The site on this Colletotrichum acetyltransferase posed a mixed chemical problem: a binder had to cover leucines and prolines while accommodating backbone polar groups and charged side chains among them.

Target sequence: MPTSSALILKPATLEDVPALTEVWFAAFAHDPEISRLWPDTPRVRAWWDDANRGDILGKPFQRFVKVVDPGAADARGRPRIAAWAKWDTSMPAERGRRYPSWCEDMPAEVCDAFIGKEEKERGRVMGDEAHYCELPLHPVRVAC

Starting nanobody, numbered sequentially along the chain: EVQLVESGGGLVQAGGSLRLSCVASGITVEESMLAWYRQPPGNERDWVATIDGDTLYYADSVKGRFTVSRDNAKNTLYLQMNSLEPEDTATYYCWDYLEFIWGQGTLVTVSS

A model of the two together, with the target as the first chain:
Amino acid sequence: MPTSSALILKPATLEDVPALTEVWFAAFAHDPEISRLWPDTPRVRAWWDDANRGDILGKPFQRFVKVVDPGAADARGRPRIAAWAKWDTSMPAERGRRYPSWCEDMPAEVCDAFIGKEEKERGRVMGDEAHYCELPLHPVRVAC
Amino acid sequence: EVQLVESGGGLVQAGGSLRLSCVASGITVEESMLAWYRQPPGNERDWVATIDGDTLYYADSVKGRFTVSRDNAKNTLYLQMNSLEPEDTATYYCWDYLEFIWGQGTLVTVSS
Repeated sequence: MPTSSALILKPATLEDVPALTEVWFAAFAHDPEISRLWPDTPRVRAWWDDANRGDILGKPFQRFVKVVDPGAADARGRPRIAAWAKWDTSMPAERGRRYPSWCEDMPAEVCDAFIGKEEKERGRVMGDEAHYCELPLHPVRVAC
Repeated sequence: EVQLVESGGGLVQAGGSLRLSCVASGITVEESMLAWYRQPPGNERDWVATIDGDTLYYADSVKGRFTVSRDNAKNTLYLQMNSLEPEDTATYYCWDYLEFIWGQGTLVTVSS
């Protein structure tokens, strides 16, 4: 029988949200572009918690999934989340605003420019087709 | 294999009450994260309420009027709707966050 260190794919829940934020910051700690947009402060962590909680509750077209390492525990004693991603199954007309308003610790003008550039590139590459591409939020990338 | 079946919809006068049921099979409601959504005629589905373990979440538009609950013995999710208004008219759906499955919906019409 193979070892029990195999990773397990499971839906993420509201209970996972603080751990999803922890994994996100750990994954991007050394990326200066990401760290500029999302500095690691208590306000930005709360902002991420609120953003992900809102998406889970109100956007059923966004499927949050986690990869669990059953051989390790997080700071709360729960099985460690090694990675997570969200899939967006919406048509463009369904999508709505991708992120809530930026919090005080975030550079609003730079964040707006980043999102505008990203949306323009998505429109150029994907057109008006339905697609499942979203920004990967952990080390195991999900390509758009 | 996983199914959610809503029932209990109907016509009710404004100010009235109605209880919706969502009977689950293939999952255990006690261990699931479940929600009620509603779709007003000609509109998108809107989130109404969620139950996750012992924690309850409600949309601002229904707080104080609607209560989500479950009966583990019957494997059923409930939505108690009180003080109904015409704006509550919609098809109500239950949703399983873990299985990504909708029920078929039950229509609630609130007349003035």

All structures and changes in binding were computed, with nothing measured at the bench.

## Mutant 1

Changing Y to I at position 97, in CDR3, sent computed binding sharply down. The tyrosine had rested against target I56 and L57 and hydrogen-bonded to the L57 backbone. Isoleucine offers neither ring nor hydroxyl, and either loss may have mattered.

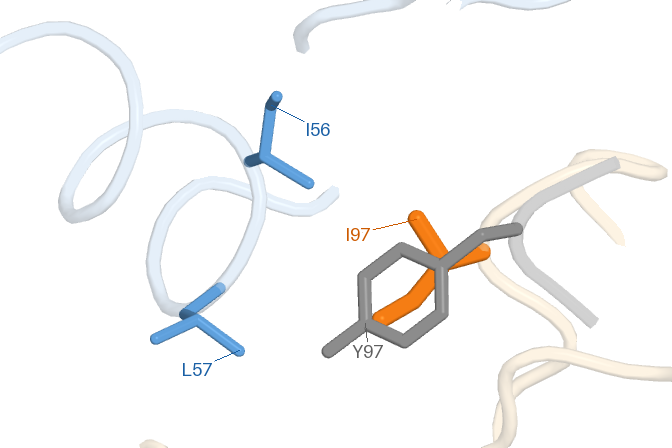
Y (gray) to I (orange) at position 97, with target I56 and L57 in blue. In every panel, a dashed line is a polar contact in that particular model; only those that persist from model to model count as bonds in the text.

## Mutant 2

With Y to K at position 57, in CDR2, computed binding fell steeply. The ring had covered target L14 and L57, and a charged side chain was probably a poor partner for two leucines.

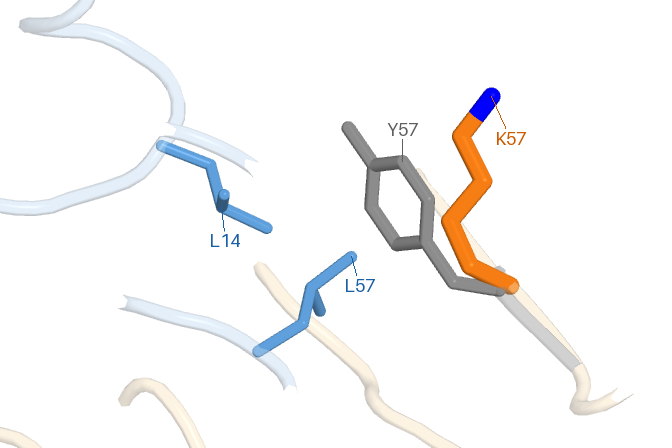
Y to K at position 57, overlaid on the earlier pose, with target L14 and L57.

## Mutant 3

Three edits, Y to S at position 57, Y to W at position 97 and F to L at position 100, took computed binding far down. The original rings had together touched target P11, L14, I56, L57 and R63. The mutant could not be placed reliably, so its contacts were unknown.

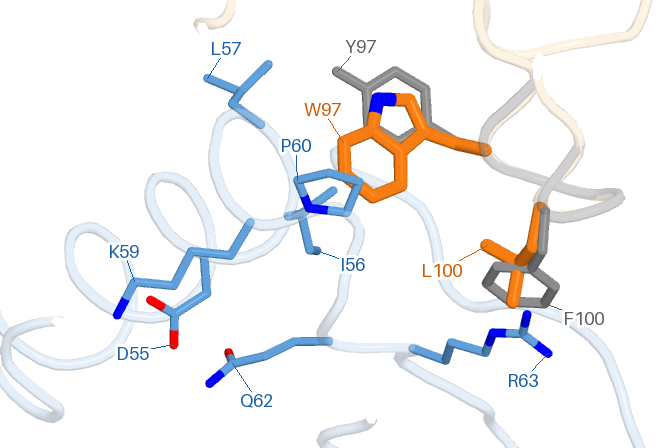
Y to W at position 97 and F to L at position 100, overlaid on the earlier pose, with target I56, L57 and R63.

## Mutant 4

On its own, F to L at position 100 lowered computed binding greatly. This CDR3 phenylalanine had lain against target P11 and R63, and proline and arginine may both have preferred a flat ring to a branched chain.

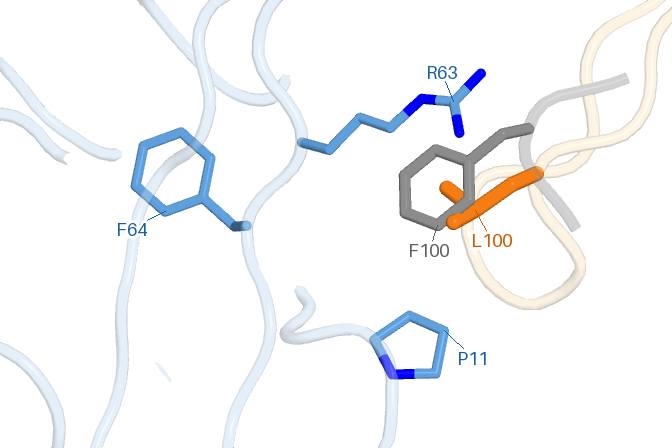
F to L at position 100, with target P11, R63 and F64.

## Mutant 5

After T to S at position 50, Y to H at position 57 and L to I at position 98, computed binding went down. Binder T50 and Y57 had shared target L57, while binder L98 met target P11. Thinner nonpolar cover was a plausible cause, though no edit was isolated.

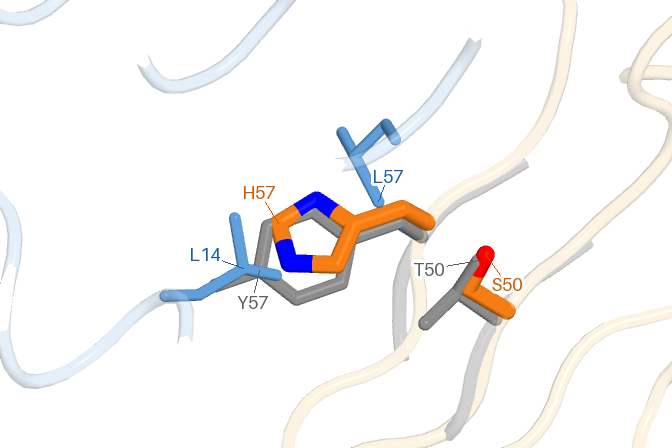
Y to H at position 57 and T to S at position 50, with target L14 and L57.

## Mutant 6

Combining T to D at position 50, W to F at position 95 and L to G at position 98 drove computed binding far down. The old residues had contacted target L57, P60 and P11, respectively. A charge beside the leucine or less bulk against the prolines could have been responsible.

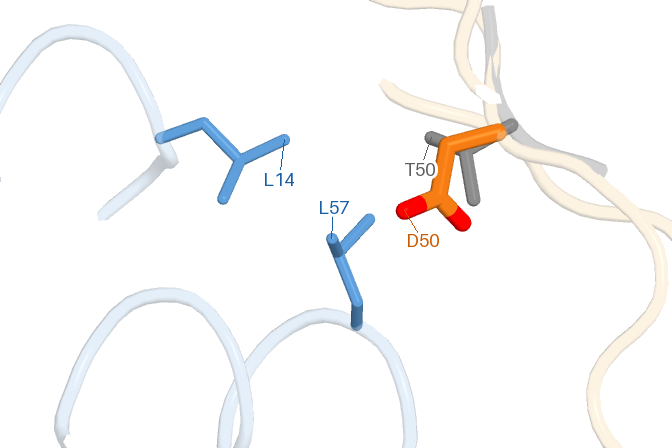
T to D at position 50, overlaid on the earlier pose, with target L14 and L57.

## Mutant 7

The single edit L to N at position 98 brought computed binding down. A polar amide presumably suited the hydrocarbon ring of target P11 less than leucine had. The starting design remained the running best.

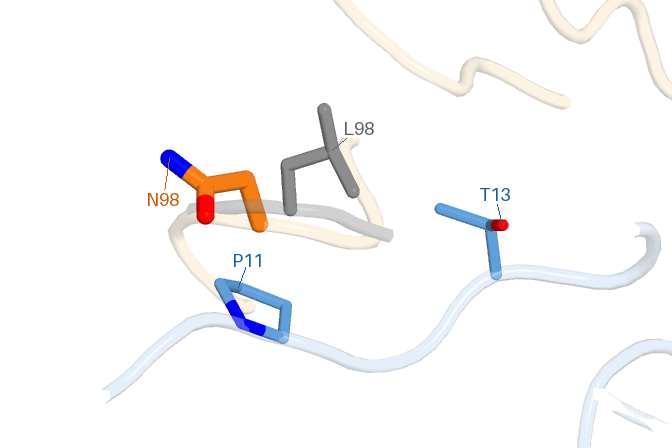
L to N at position 98, with target P11 and T13.

## Mutant 8

With G to K at position 53, in CDR2, computed binding went up. Glycine had made no consistent contact, whereas lysine formed a salt bridge with target E15, the likely source of the gain. Binder W47 also picked up target G58. This became the running best.

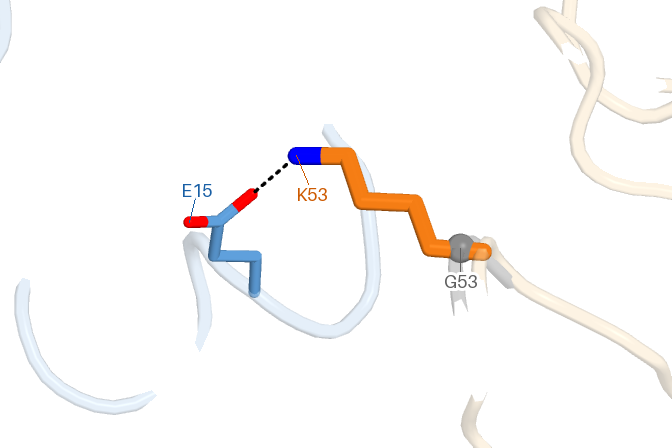
G to K at position 53, with target E15.

## Mutant 9

Adding T to D at position 28, D to F at position 52 and T to S at position 55 raised computed binding. Binder D52 had only grazed target T13, L14 and E15; phenylalanine settled against all three, and binder K53 now leaned on E15 too. Removing an acid near that glutamate may also have helped. Positions 28 and 55 made no lasting contact before or after, but their edits could not be discounted. All three were carried forward.

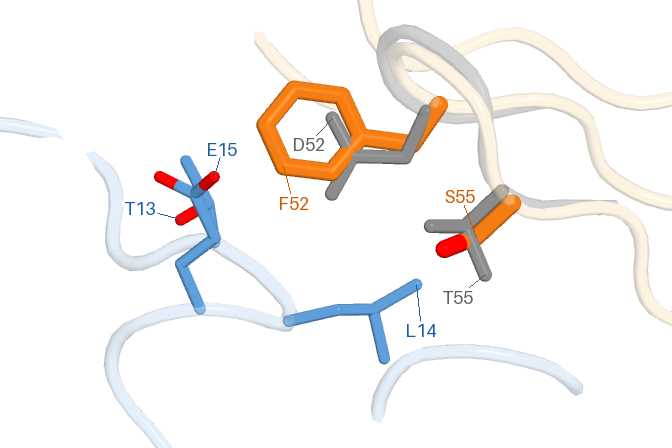
D to F at position 52 and T to S at position 55, with target T13, L14 and E15.

## Mutant 10

Changing Y to W at position 57 caused a large drop in computed binding. Aromatic character was apparently not enough: the bigger indole may have fitted poorly where tyrosine had spanned target L14 and L57.

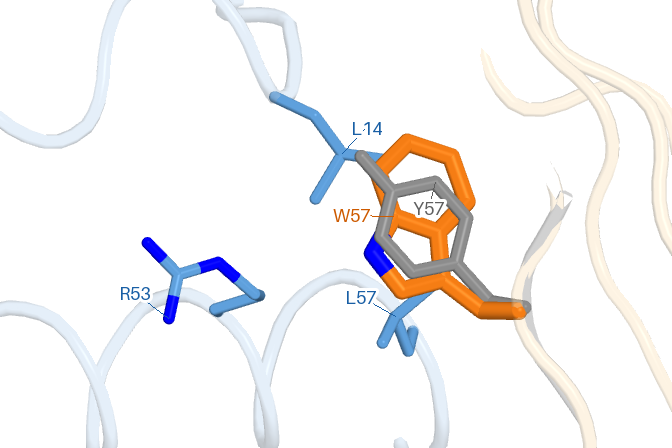
Y to W at position 57, overlaid on the earlier pose, with target L14, R53 and L57.

## Mutant 11

Together, T to V at position 50, Y to A at position 97 and F to Y at position 100 pushed computed binding sharply down. Binder T50 and Y97 had engaged target L57, and binder F100 target R63. Losing the ring and hydrogen bond at 97 was a likely contributor, though not separable from the other edits.

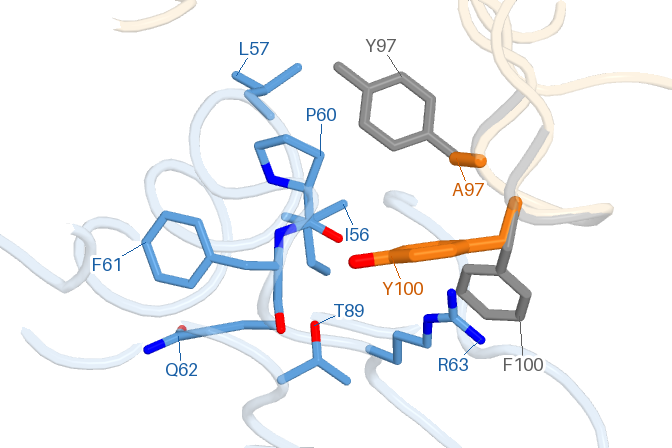
F to Y at position 100 and Y to A at position 97, overlaid on the earlier pose, with target I56, L57 and R63.

## Mutant 12

With K to S at position 53, W to F at position 95 and L to F at position 98, computed binding went far down. Serine could not keep the salt bridge to target E15, and the ring facing target P60 shrank. Binder L98 had by then only brushed target P11, A12 and T13, leaving that edit's role unclear.

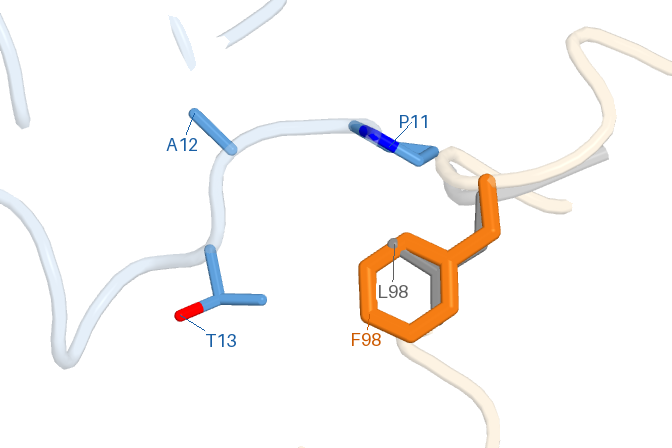
L to F at position 98, with target P11, A12 and T13.

## Mutant 13

The edit F to Y at position 52 moved computed binding up, giving a new running best. The ring kept target T13 but gave up L14 and E15. Binder Y97 left target L57 and hydrogen-bonded to the backbone of target A12 instead, while binder L98 regained target P11. These exchanges did not clearly explain the gain.

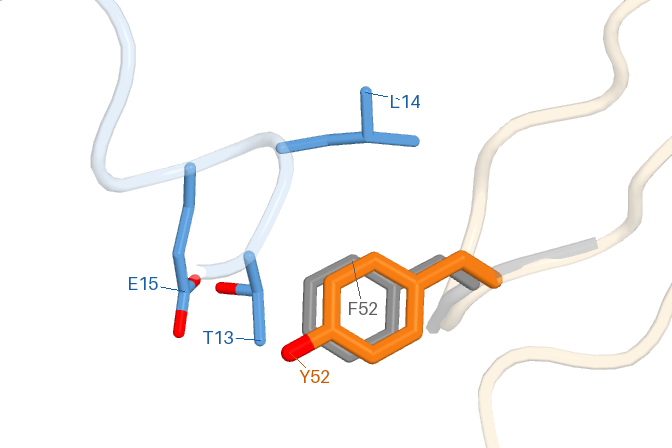
F to Y at position 52, with target T13, L14 and E15.

## Mutant 14

After T to N at position 50, Y to D at position 52 and Y to I at position 97, computed binding plunged. The old side chains had touched target L57, T13, A12 and I56. Isoleucine at 97 had already been costly alone, and aspartate at 52 probably returned an acid near target E15.

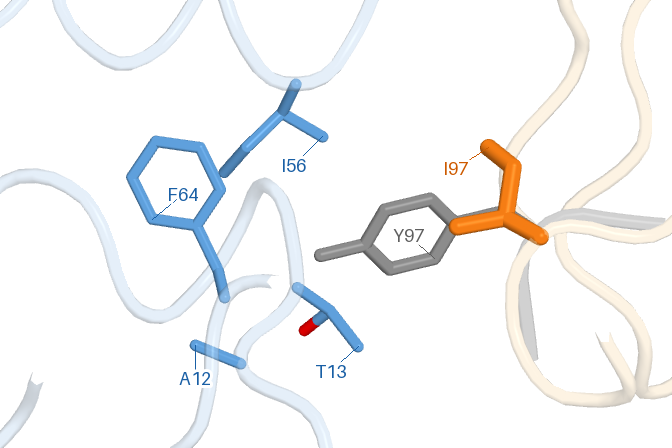
Y to I at position 97, overlaid on the earlier pose, with target A12, T13, I56 and F64.

## Mutant 15

Changing Y to L at position 57 took computed binding steeply down. Leucine was nonpolar, but perhaps lacked the reach and flat face with which tyrosine had covered target L14 and L57.

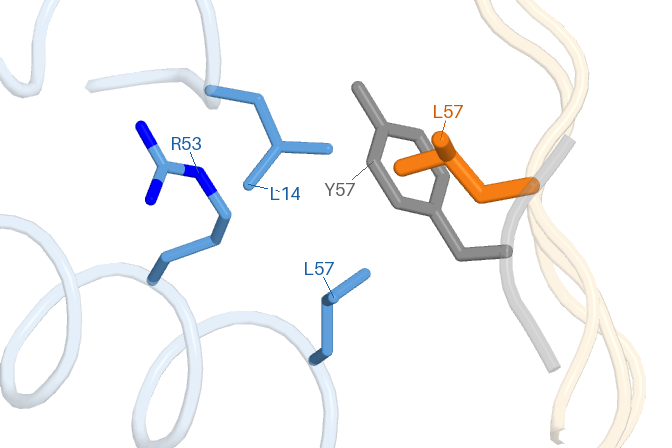
Y to L at position 57, overlaid on the earlier pose, with target L14, R53 and L57.

## What the target wanted

Mutant 13 was the overall best, carrying D28, Y52, K53 and S55. Its computed binding was far above the start's, and its interface was predicted with moderate confidence.

Final sequence: EVQLVESGGGLVQAGGSLRLSCVASGIDVEESMLAWYRQPPGNERDWVATIYKDSLYYADSVKGRFTVSRDNAKNTLYLQMNSLEPEDTATYYCWDYLEFIWGQGTLVTVSS

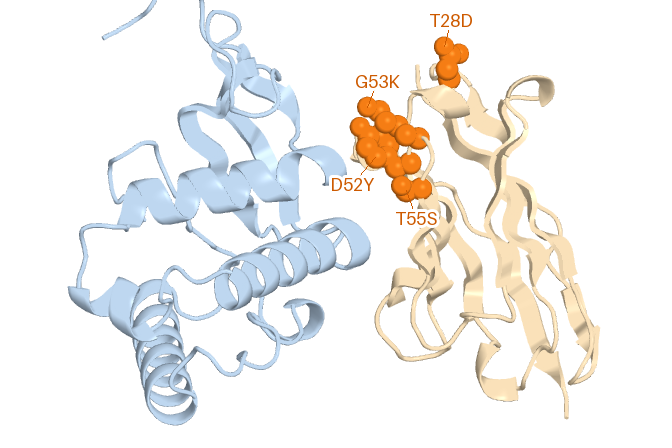
The final complex, target pale blue and binder pale orange, with side chains that differ from the start as orange spheres.

The predictions favored keeping three binder rings: Y57 across target L14 and L57, Y97 hydrogen-bonded to the target backbone, and F100 against target R63. They also preferred leucine at 98 beside target P11. Binder T50 and W95 were edited only in combinations, and the contacting M33, Y37, W47 and W102 never, so their requirements stayed open.

The gains in computed binding centred on CDR2, with a lysine at 53 paired to target E15 and an aromatic residue at 52, preferably tyrosine, on target T13. The predictions argued against lysine, leucine or tryptophan at binder position 57, branched aliphatic replacements at 97 and 100, a polar amide at 98, and probably an acid near target E15.